Interviewer: A binder for this site has to cover exposed hydrophobic side chains while satisfying the glutamates and backbone groups around them. The target is a DUF6881 domain-containing protein from Actinomycetes, or possibly one domain of it.

Its sequence is: MRYVKVAWIHDFSNEPVLYFSELDEGGYETRRVQIYRDGRAEWADEDFETGAVGLAEIPFPPVEEISIRGEFAAEEIGSEEFGRAWSEARSSS

The starting minibinder is: RRYRFRQIIERILEGLKEDDPELARFGQLGQAGDEQFEELVEEARRRGVPYRVIEREDRKIIIVESENYEVEATFYGNLVHIVAREKER

How certain are the answers?

Designer: Both the structures and the effects on binding are computed rather than measured, and may be mistaken. Each trial mutates the parent, meaning the best binder so far, and is compared with it.

Interviewer: Binder Gly30, in strand 1, just brushes target Ile58, Pro59 and Pro61. Is p.Gly30Leu affinity-enhancing, affinity-reducing or affinity-neutral?

Designer: Strongly affinity-reducing, by prediction. The variant cannot be placed reliably on the target, so its contacts are unknown. There may be no room for leucine where the chains run so close.

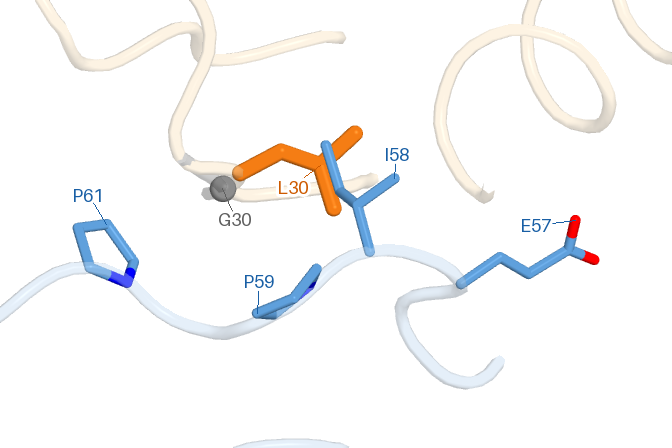
Here p.Gly30Leu is overlaid on the parent's pose, with the old side chain gray, the new one orange, and target Glu57, Ile58, Pro59 and Pro61 blue. Only one of the repeated predictions is pictured each time, with dashes for its possible hydrogen bonds; the text counts only contacts that most of the models share.

Interviewer: In helix 1, binder Ile8 rests against target Glu57 and Ile58. If the p.Ile8Leu variant were built, would it beat the parent at binding?

Designer: Most likely, yes. The predicted gain is large, and this becomes the parent. Leucine meets the same residues, so the contacts alone don't explain it. Its shape may fit better, and it generally suits helices better than beta-branched isoleucine.

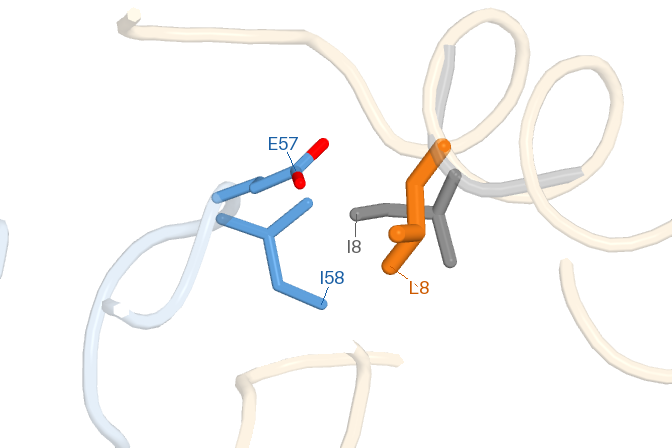
The p.Ile8Leu site is shown beside target Glu57 and Ile58.

Interviewer: Binder Tyr3, in a loop, lies against target Glu57, their backbones hydrogen-bonded. Binder His81, in strand 5, contacts target Trp8 and Phe72 and hydrogen-bonds to Tyr19. Does p.Tyr3Asn with p.His81Ile make the binder less effective?

Designer: Yes, far less effective in the prediction. No dependable bound arrangement emerges. Losing either ring could matter, but this trial cannot separate them.

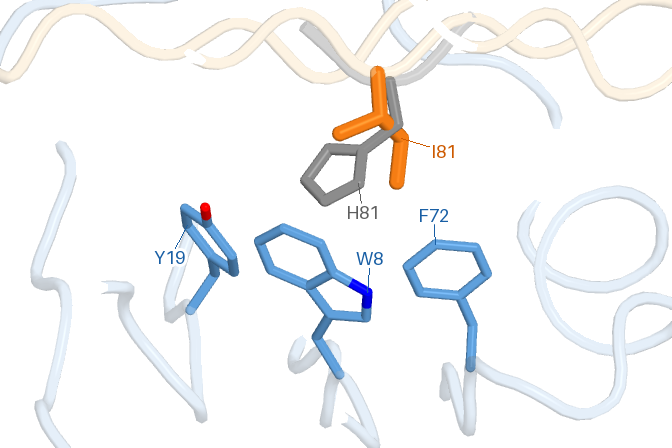
Target Trp8, Tyr19 and Phe72 are drawn around p.His81Ile.

Interviewer: Binder Arg11, in helix 1, forms a salt bridge with target Glu57. How would you categorise p.Arg11His together with p.His81Arg, at that same aromatic cluster?

Designer: As sharply reducing predicted affinity. Binder His11 has no lasting contact, while Arg81 keeps target Trp8 but loses Tyr19 and Phe72. Either mutation could be responsible.

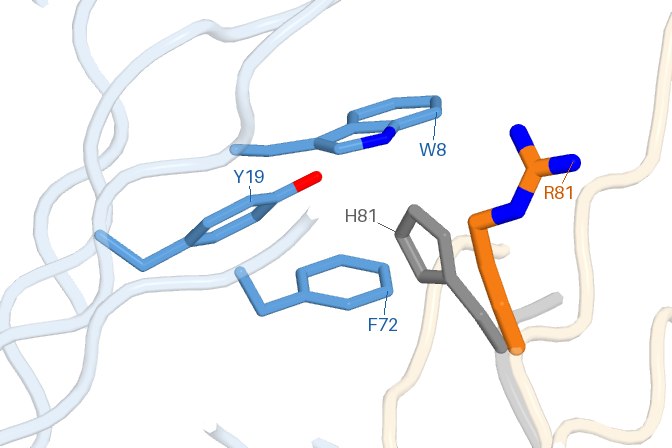
The p.His81Arg mutation appears with target Trp8, Tyr19 and Phe72.

Interviewer: Binder Asp58 sits in a loop with no persistent target contact. Would p.Asp58Pro, if built, outperform the parent?

Designer: Probably not; it is expected to fall short. Proline makes no lasting contact either, but binder Tyr76 loses its hold on target Glu71 and Phe72. The restricted backbone may shift that other loop indirectly.

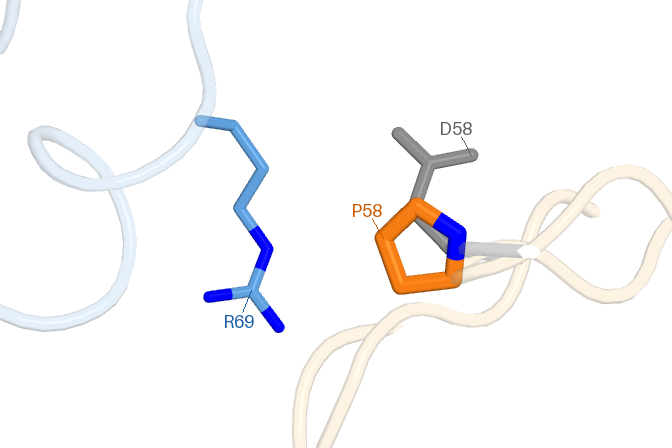
The p.Asp58Pro site is drawn with target Arg69.

Interviewer: The backbone of binder Gly27, in strand 1, hydrogen-bonds to target Arg32. Does p.Gly27Glu render the binder less effective?

Designer: No; it is predicted to be about equally effective, so the parent stays. Glutamate keeps the backbone bond and hydrogen-bonds to target Tyr19, but sits near the negative Glu15. Repulsion may cancel the benefit.

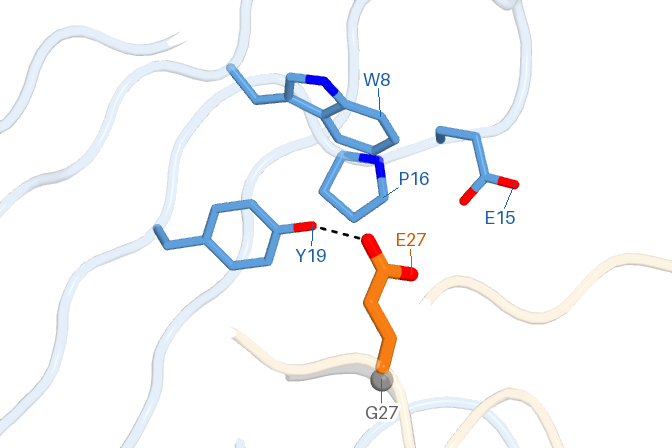
Target Trp8, Glu15, Pro16 and Tyr19 accompany p.Gly27Glu.

Interviewer: Binder Arg2, in a loop, forms a salt bridge with target Asp24 and leans on Tyr28. Which category fits p.Arg2Val?

Designer: Affinity-reducing, by a large computed margin. Valine loses the bridge and only grazes target Tyr28, while binder Tyr3 lets go of target Glu57. The long, charged arginine probably anchors this whole segment.

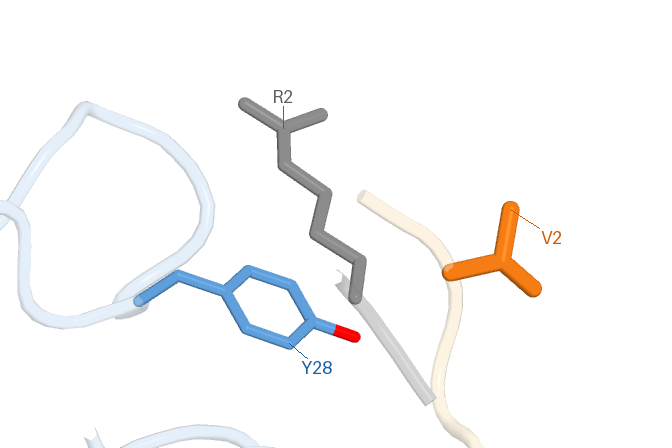
The p.Arg2Val site appears with target Tyr28, the parent overlaid on the variant's pose.

Interviewer: Back at binder Gly27, with its backbone bond to target Arg32, would p.Gly27Lys beat the parent?

Designer: Most likely, yes. Predicted binding improves, and the mutation is carried forward. Lysine retains the bond, lies against target Pro16 and forms a salt bridge with Glu15. Since glutamate here brings no net gain, complementary charge is a likely reason.

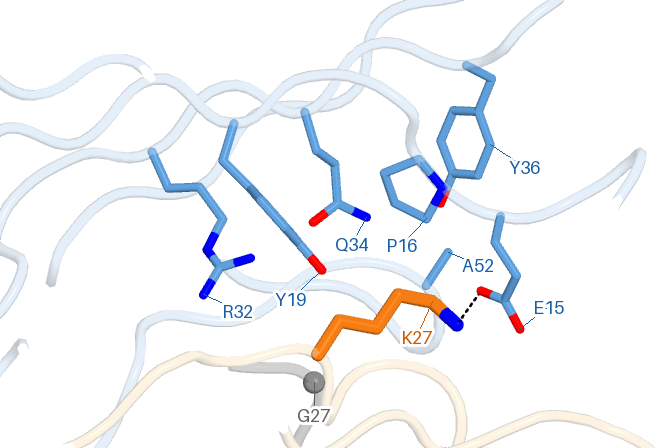
The view of p.Gly27Lys includes target Glu15, Pro16, Tyr19 and Arg32.

Interviewer: Binder Arg4, in a loop, only skims target Ile58. Does p.Arg4Thr weaken binding?

Designer: No; the two are about even in the prediction, and the parent keeps arginine. Threonine's contact is just as faint, which suggests that neither side chain contributes much.

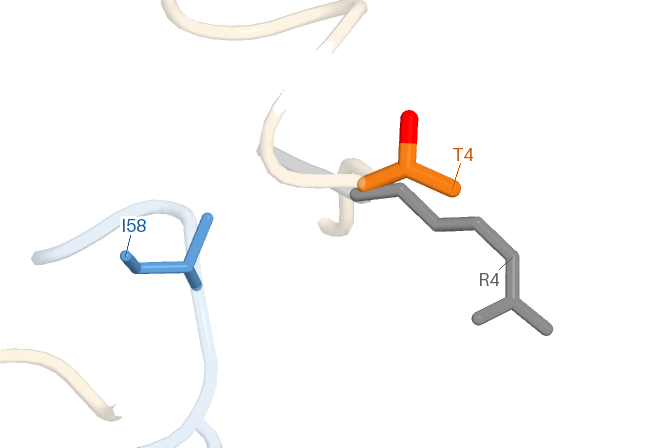
Target Ile58 is shown with p.Arg4Thr.

Interviewer: Binder Phe26, in the loop before strand 1, lies against target Glu57. Does p.Phe26Lys count as enhancing, reducing or neutral?

Designer: Reducing, with a large drop in predicted affinity. Lysine forms a salt bridge with target Glu57, but binder Arg25 loses its backbone bond to target Gly51. An ion pair may be poor compensation for a ring that helps seat the loop.

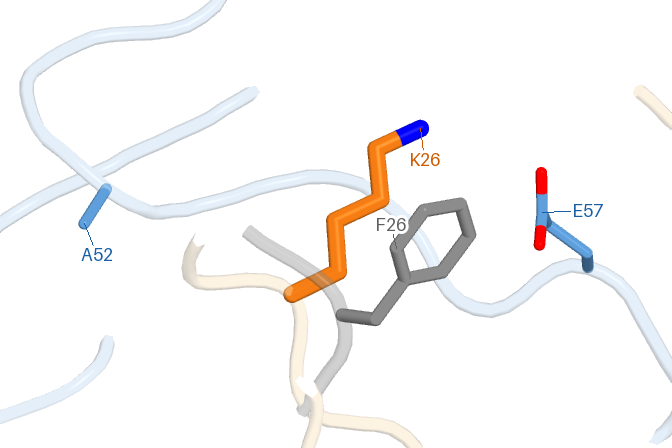
The p.Phe26Lys site is shown with target Ala52 and Glu57.

Interviewer: Binder Gln28, in strand 1, touches target Ala56 and hydrogen-bonds to the backbone of Glu57. Would a p.Gln28Phe variant bind better than the parent?

Designer: Probably not; it is predicted to fall far short. The ring contacts target Ala56 and Ile58 but cannot supply the hydrogen bond, and binder Arg2 loses its salt bridges. Covering a backbone group without giving it a partner is probably costly.

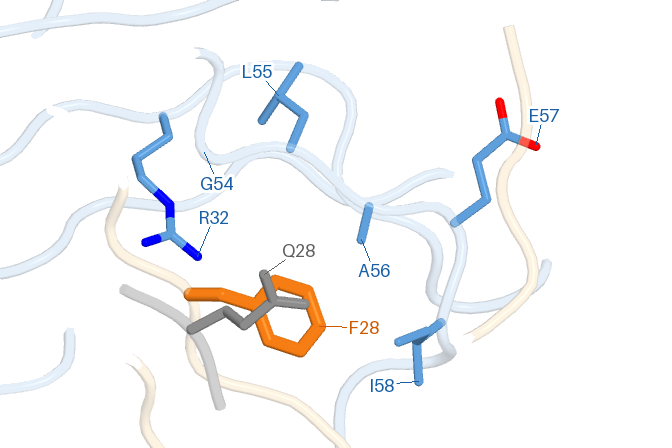
Target residues around p.Gln28Phe include Ala56, Glu57 and Ile58.

Interviewer: In strand 5, binder Arg85 rests on target Phe12 and forms a salt bridge with Glu15. Does p.Arg85Lys leave the binder less effective?

Designer: Yes, less effective as modelled. Lysine keeps the charge but scarcely reaches either partner. Arginine's length and flat guanidinium group seem to let it serve both.

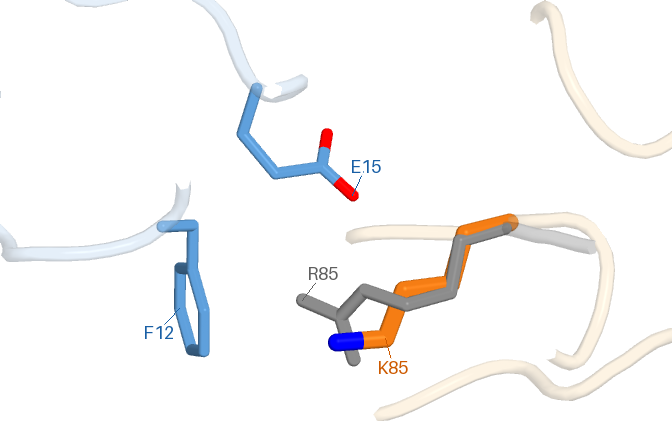
Target Phe12 and Glu15 are drawn beside p.Arg85Lys.

Interviewer: Binder Lys27 engages target Glu15, Pro16 and, through its backbone, Arg32. How would you classify p.Lys27Tyr?

Designer: As heavily affinity-reducing in the prediction. Tyrosine keeps the backbone bond and meets target Trp8 and Tyr19, but the salt bridge goes, as does the bond from binder His81 to target Tyr19. Besides forfeiting the charge, the ring may crowd the histidine.

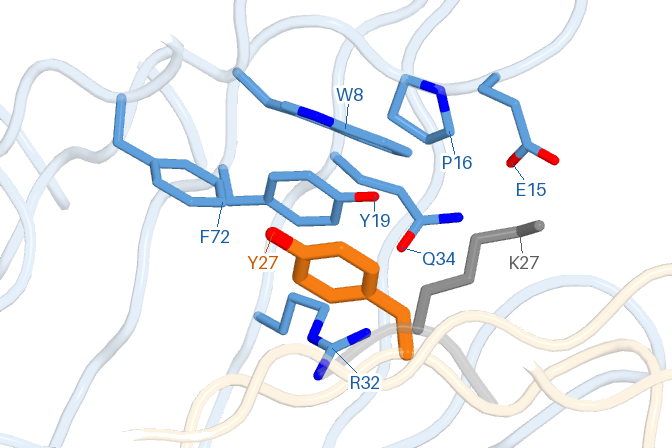
The view of p.Lys27Tyr includes target Trp8, Glu15, Tyr19 and Arg32.

Interviewer: Binder Arg25, in helix 2, lies along target Gly51, Ala52 and Val53, with a backbone bond to Gly51. Binder Gln28 still meets target Ala56 and Glu57. Would p.Arg25Val plus p.Gln28Leu surpass the parent?

Designer: Probably not; computed binding is much worse. Valine keeps target Gly51 and Val53, and leucine contacts Ala56 and Ile58, but neither position retains its hydrogen bond. Those losses plausibly matter, though their shares are unknown.

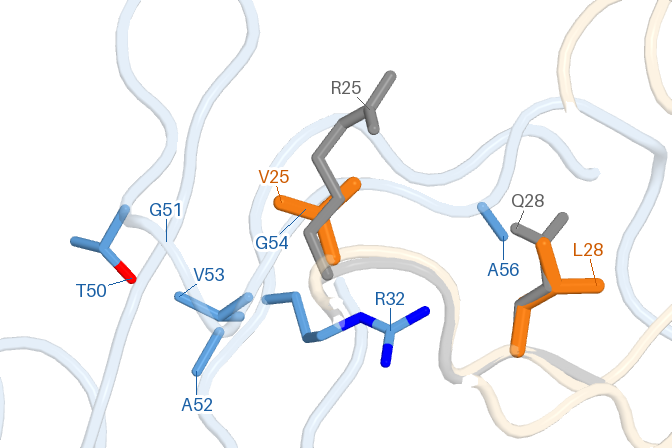
Both p.Arg25Val and p.Gln28Leu appear with target residues including Gly51, Ala52, Val53 and Ala56.

Interviewer: Binder Leu29, in strand 1, nestles among target Val6, Phe60, Pro61, Ile66 and Phe72, while binder His81 holds target Trp8, Tyr19 and Phe72. Does p.Leu29Gln with p.His81Asn impair binding?

Designer: Yes, the pair is predicted to be less effective. Glutamine keeps only target Pro61, and asparagine only Phe72. Amides probably cover this hydrophobic surface poorly, but neither can be blamed alone.

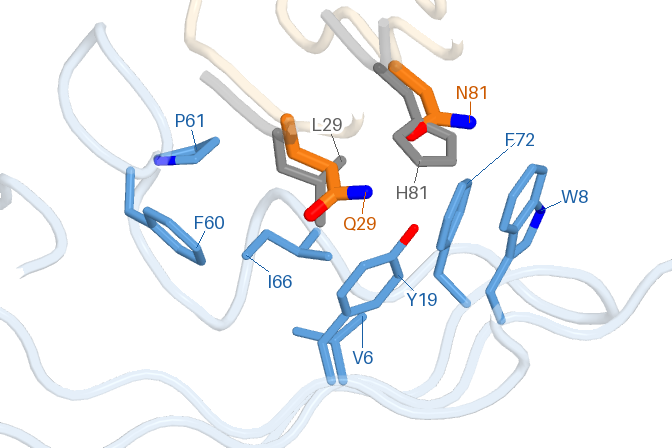
Target Val6, Trp8, Tyr19, Phe60, Pro61, Ile66 and Phe72 are shown with p.Leu29Gln and p.His81Asn.

Interviewer: Binder Leu79, in strand 5, contacts target Pro61, Glu65 and Ile66. What is the category for p.Leu79Ile?

Designer: Roughly affinity-neutral, by prediction, so leucine stays. Isoleucine meets the same residues, presumably because it offers the same bulk. Binder Tyr76 loses hydrogen bonds to target Arg69 and Glu71 at no evident cost.

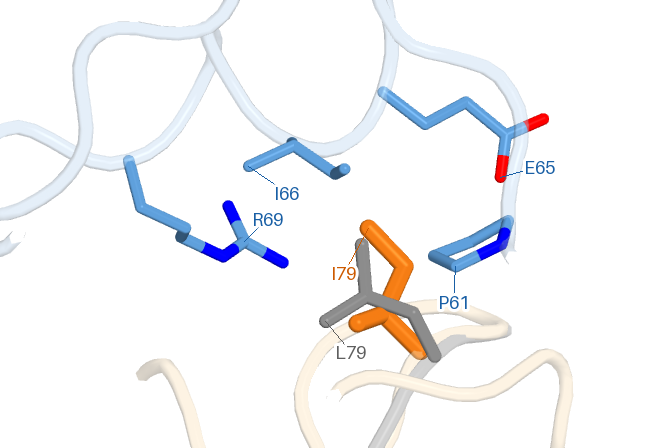
The p.Leu79Ile site appears with target Pro61, Glu65, Ile66 and Arg69.

Interviewer: Binder Arg1, at the chain's tip, grazes target Ala56 and Glu57, and binder Leu79 has the contacts just described. If built, would p.Arg1Gly with p.Leu79Phe beat the parent?

Designer: Most likely, yes. Predicted binding improves, and both are kept. Glycine remains marginal, while phenylalanine retains leucine's partners and adds target Arg69 and Phe72, although binder Leu29 loses target Ile66. The ring's wider coverage is a plausible reason, but neither mutation is tested alone.

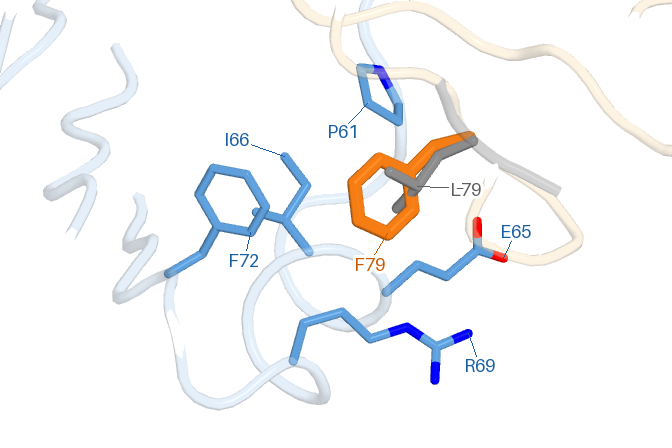
Target Pro61, Glu65, Ile66, Arg69 and Phe72 surround p.Leu79Phe.

Interviewer: Which design ranks best overall?

Designer: The one combining p.Arg1Gly, p.Ile8Leu, p.Gly27Lys and p.Leu79Phe. It is predicted to bind far better than the start, with a confidently modelled interface.

Its sequence is: GRYRFRQLIERILEGLKEDDPELARFKQLGQAGDEQFEELVEEARRRGVPYRVIEREDRKIIIVESENYEVEATFYGNFVHIVAREKER

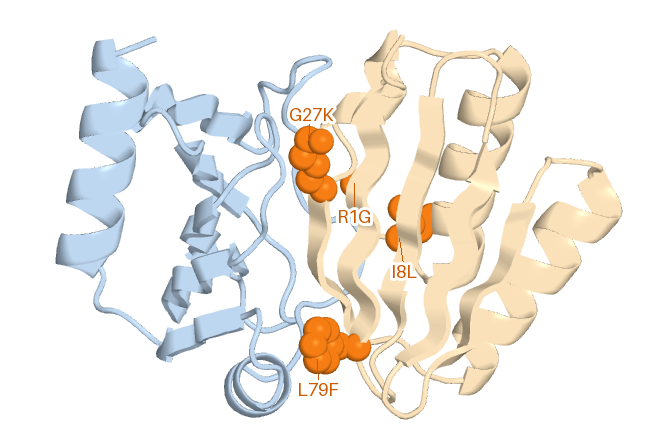
The whole final complex has the target pale blue and the binder pale orange, with side chains that differ from the start as orange spheres.

Interviewer: So what does this target want from a binder?

Designer: The predictions favor a close-fitting strand 1, with binder Gln28 bonding to the target backbone, hydrophobic Leu29 beside it and glycine at position 30. They also favor binder Leu8 against target Glu57 and Ile58, and binder Phe26 over target Glu57. Binder Phe79 and His81 appear to suit the hydrophobic surface around target Phe72, though their support, like that for Leu29, comes from paired mutations.

Positive charge is favored at particular places: binder Arg2 by target Asp24, and binder Lys27 and Arg85 by target Glu15. Binder position 4 looks more tolerant.

In the binder, the predictions argue against shortening those arginines, adding bulk at position 30, putting proline at 58, or replacing the polar side chains at 27 and 28 with aromatic rings. They also disfavor trading the ring at 26 for lysine, even though a salt bridge results.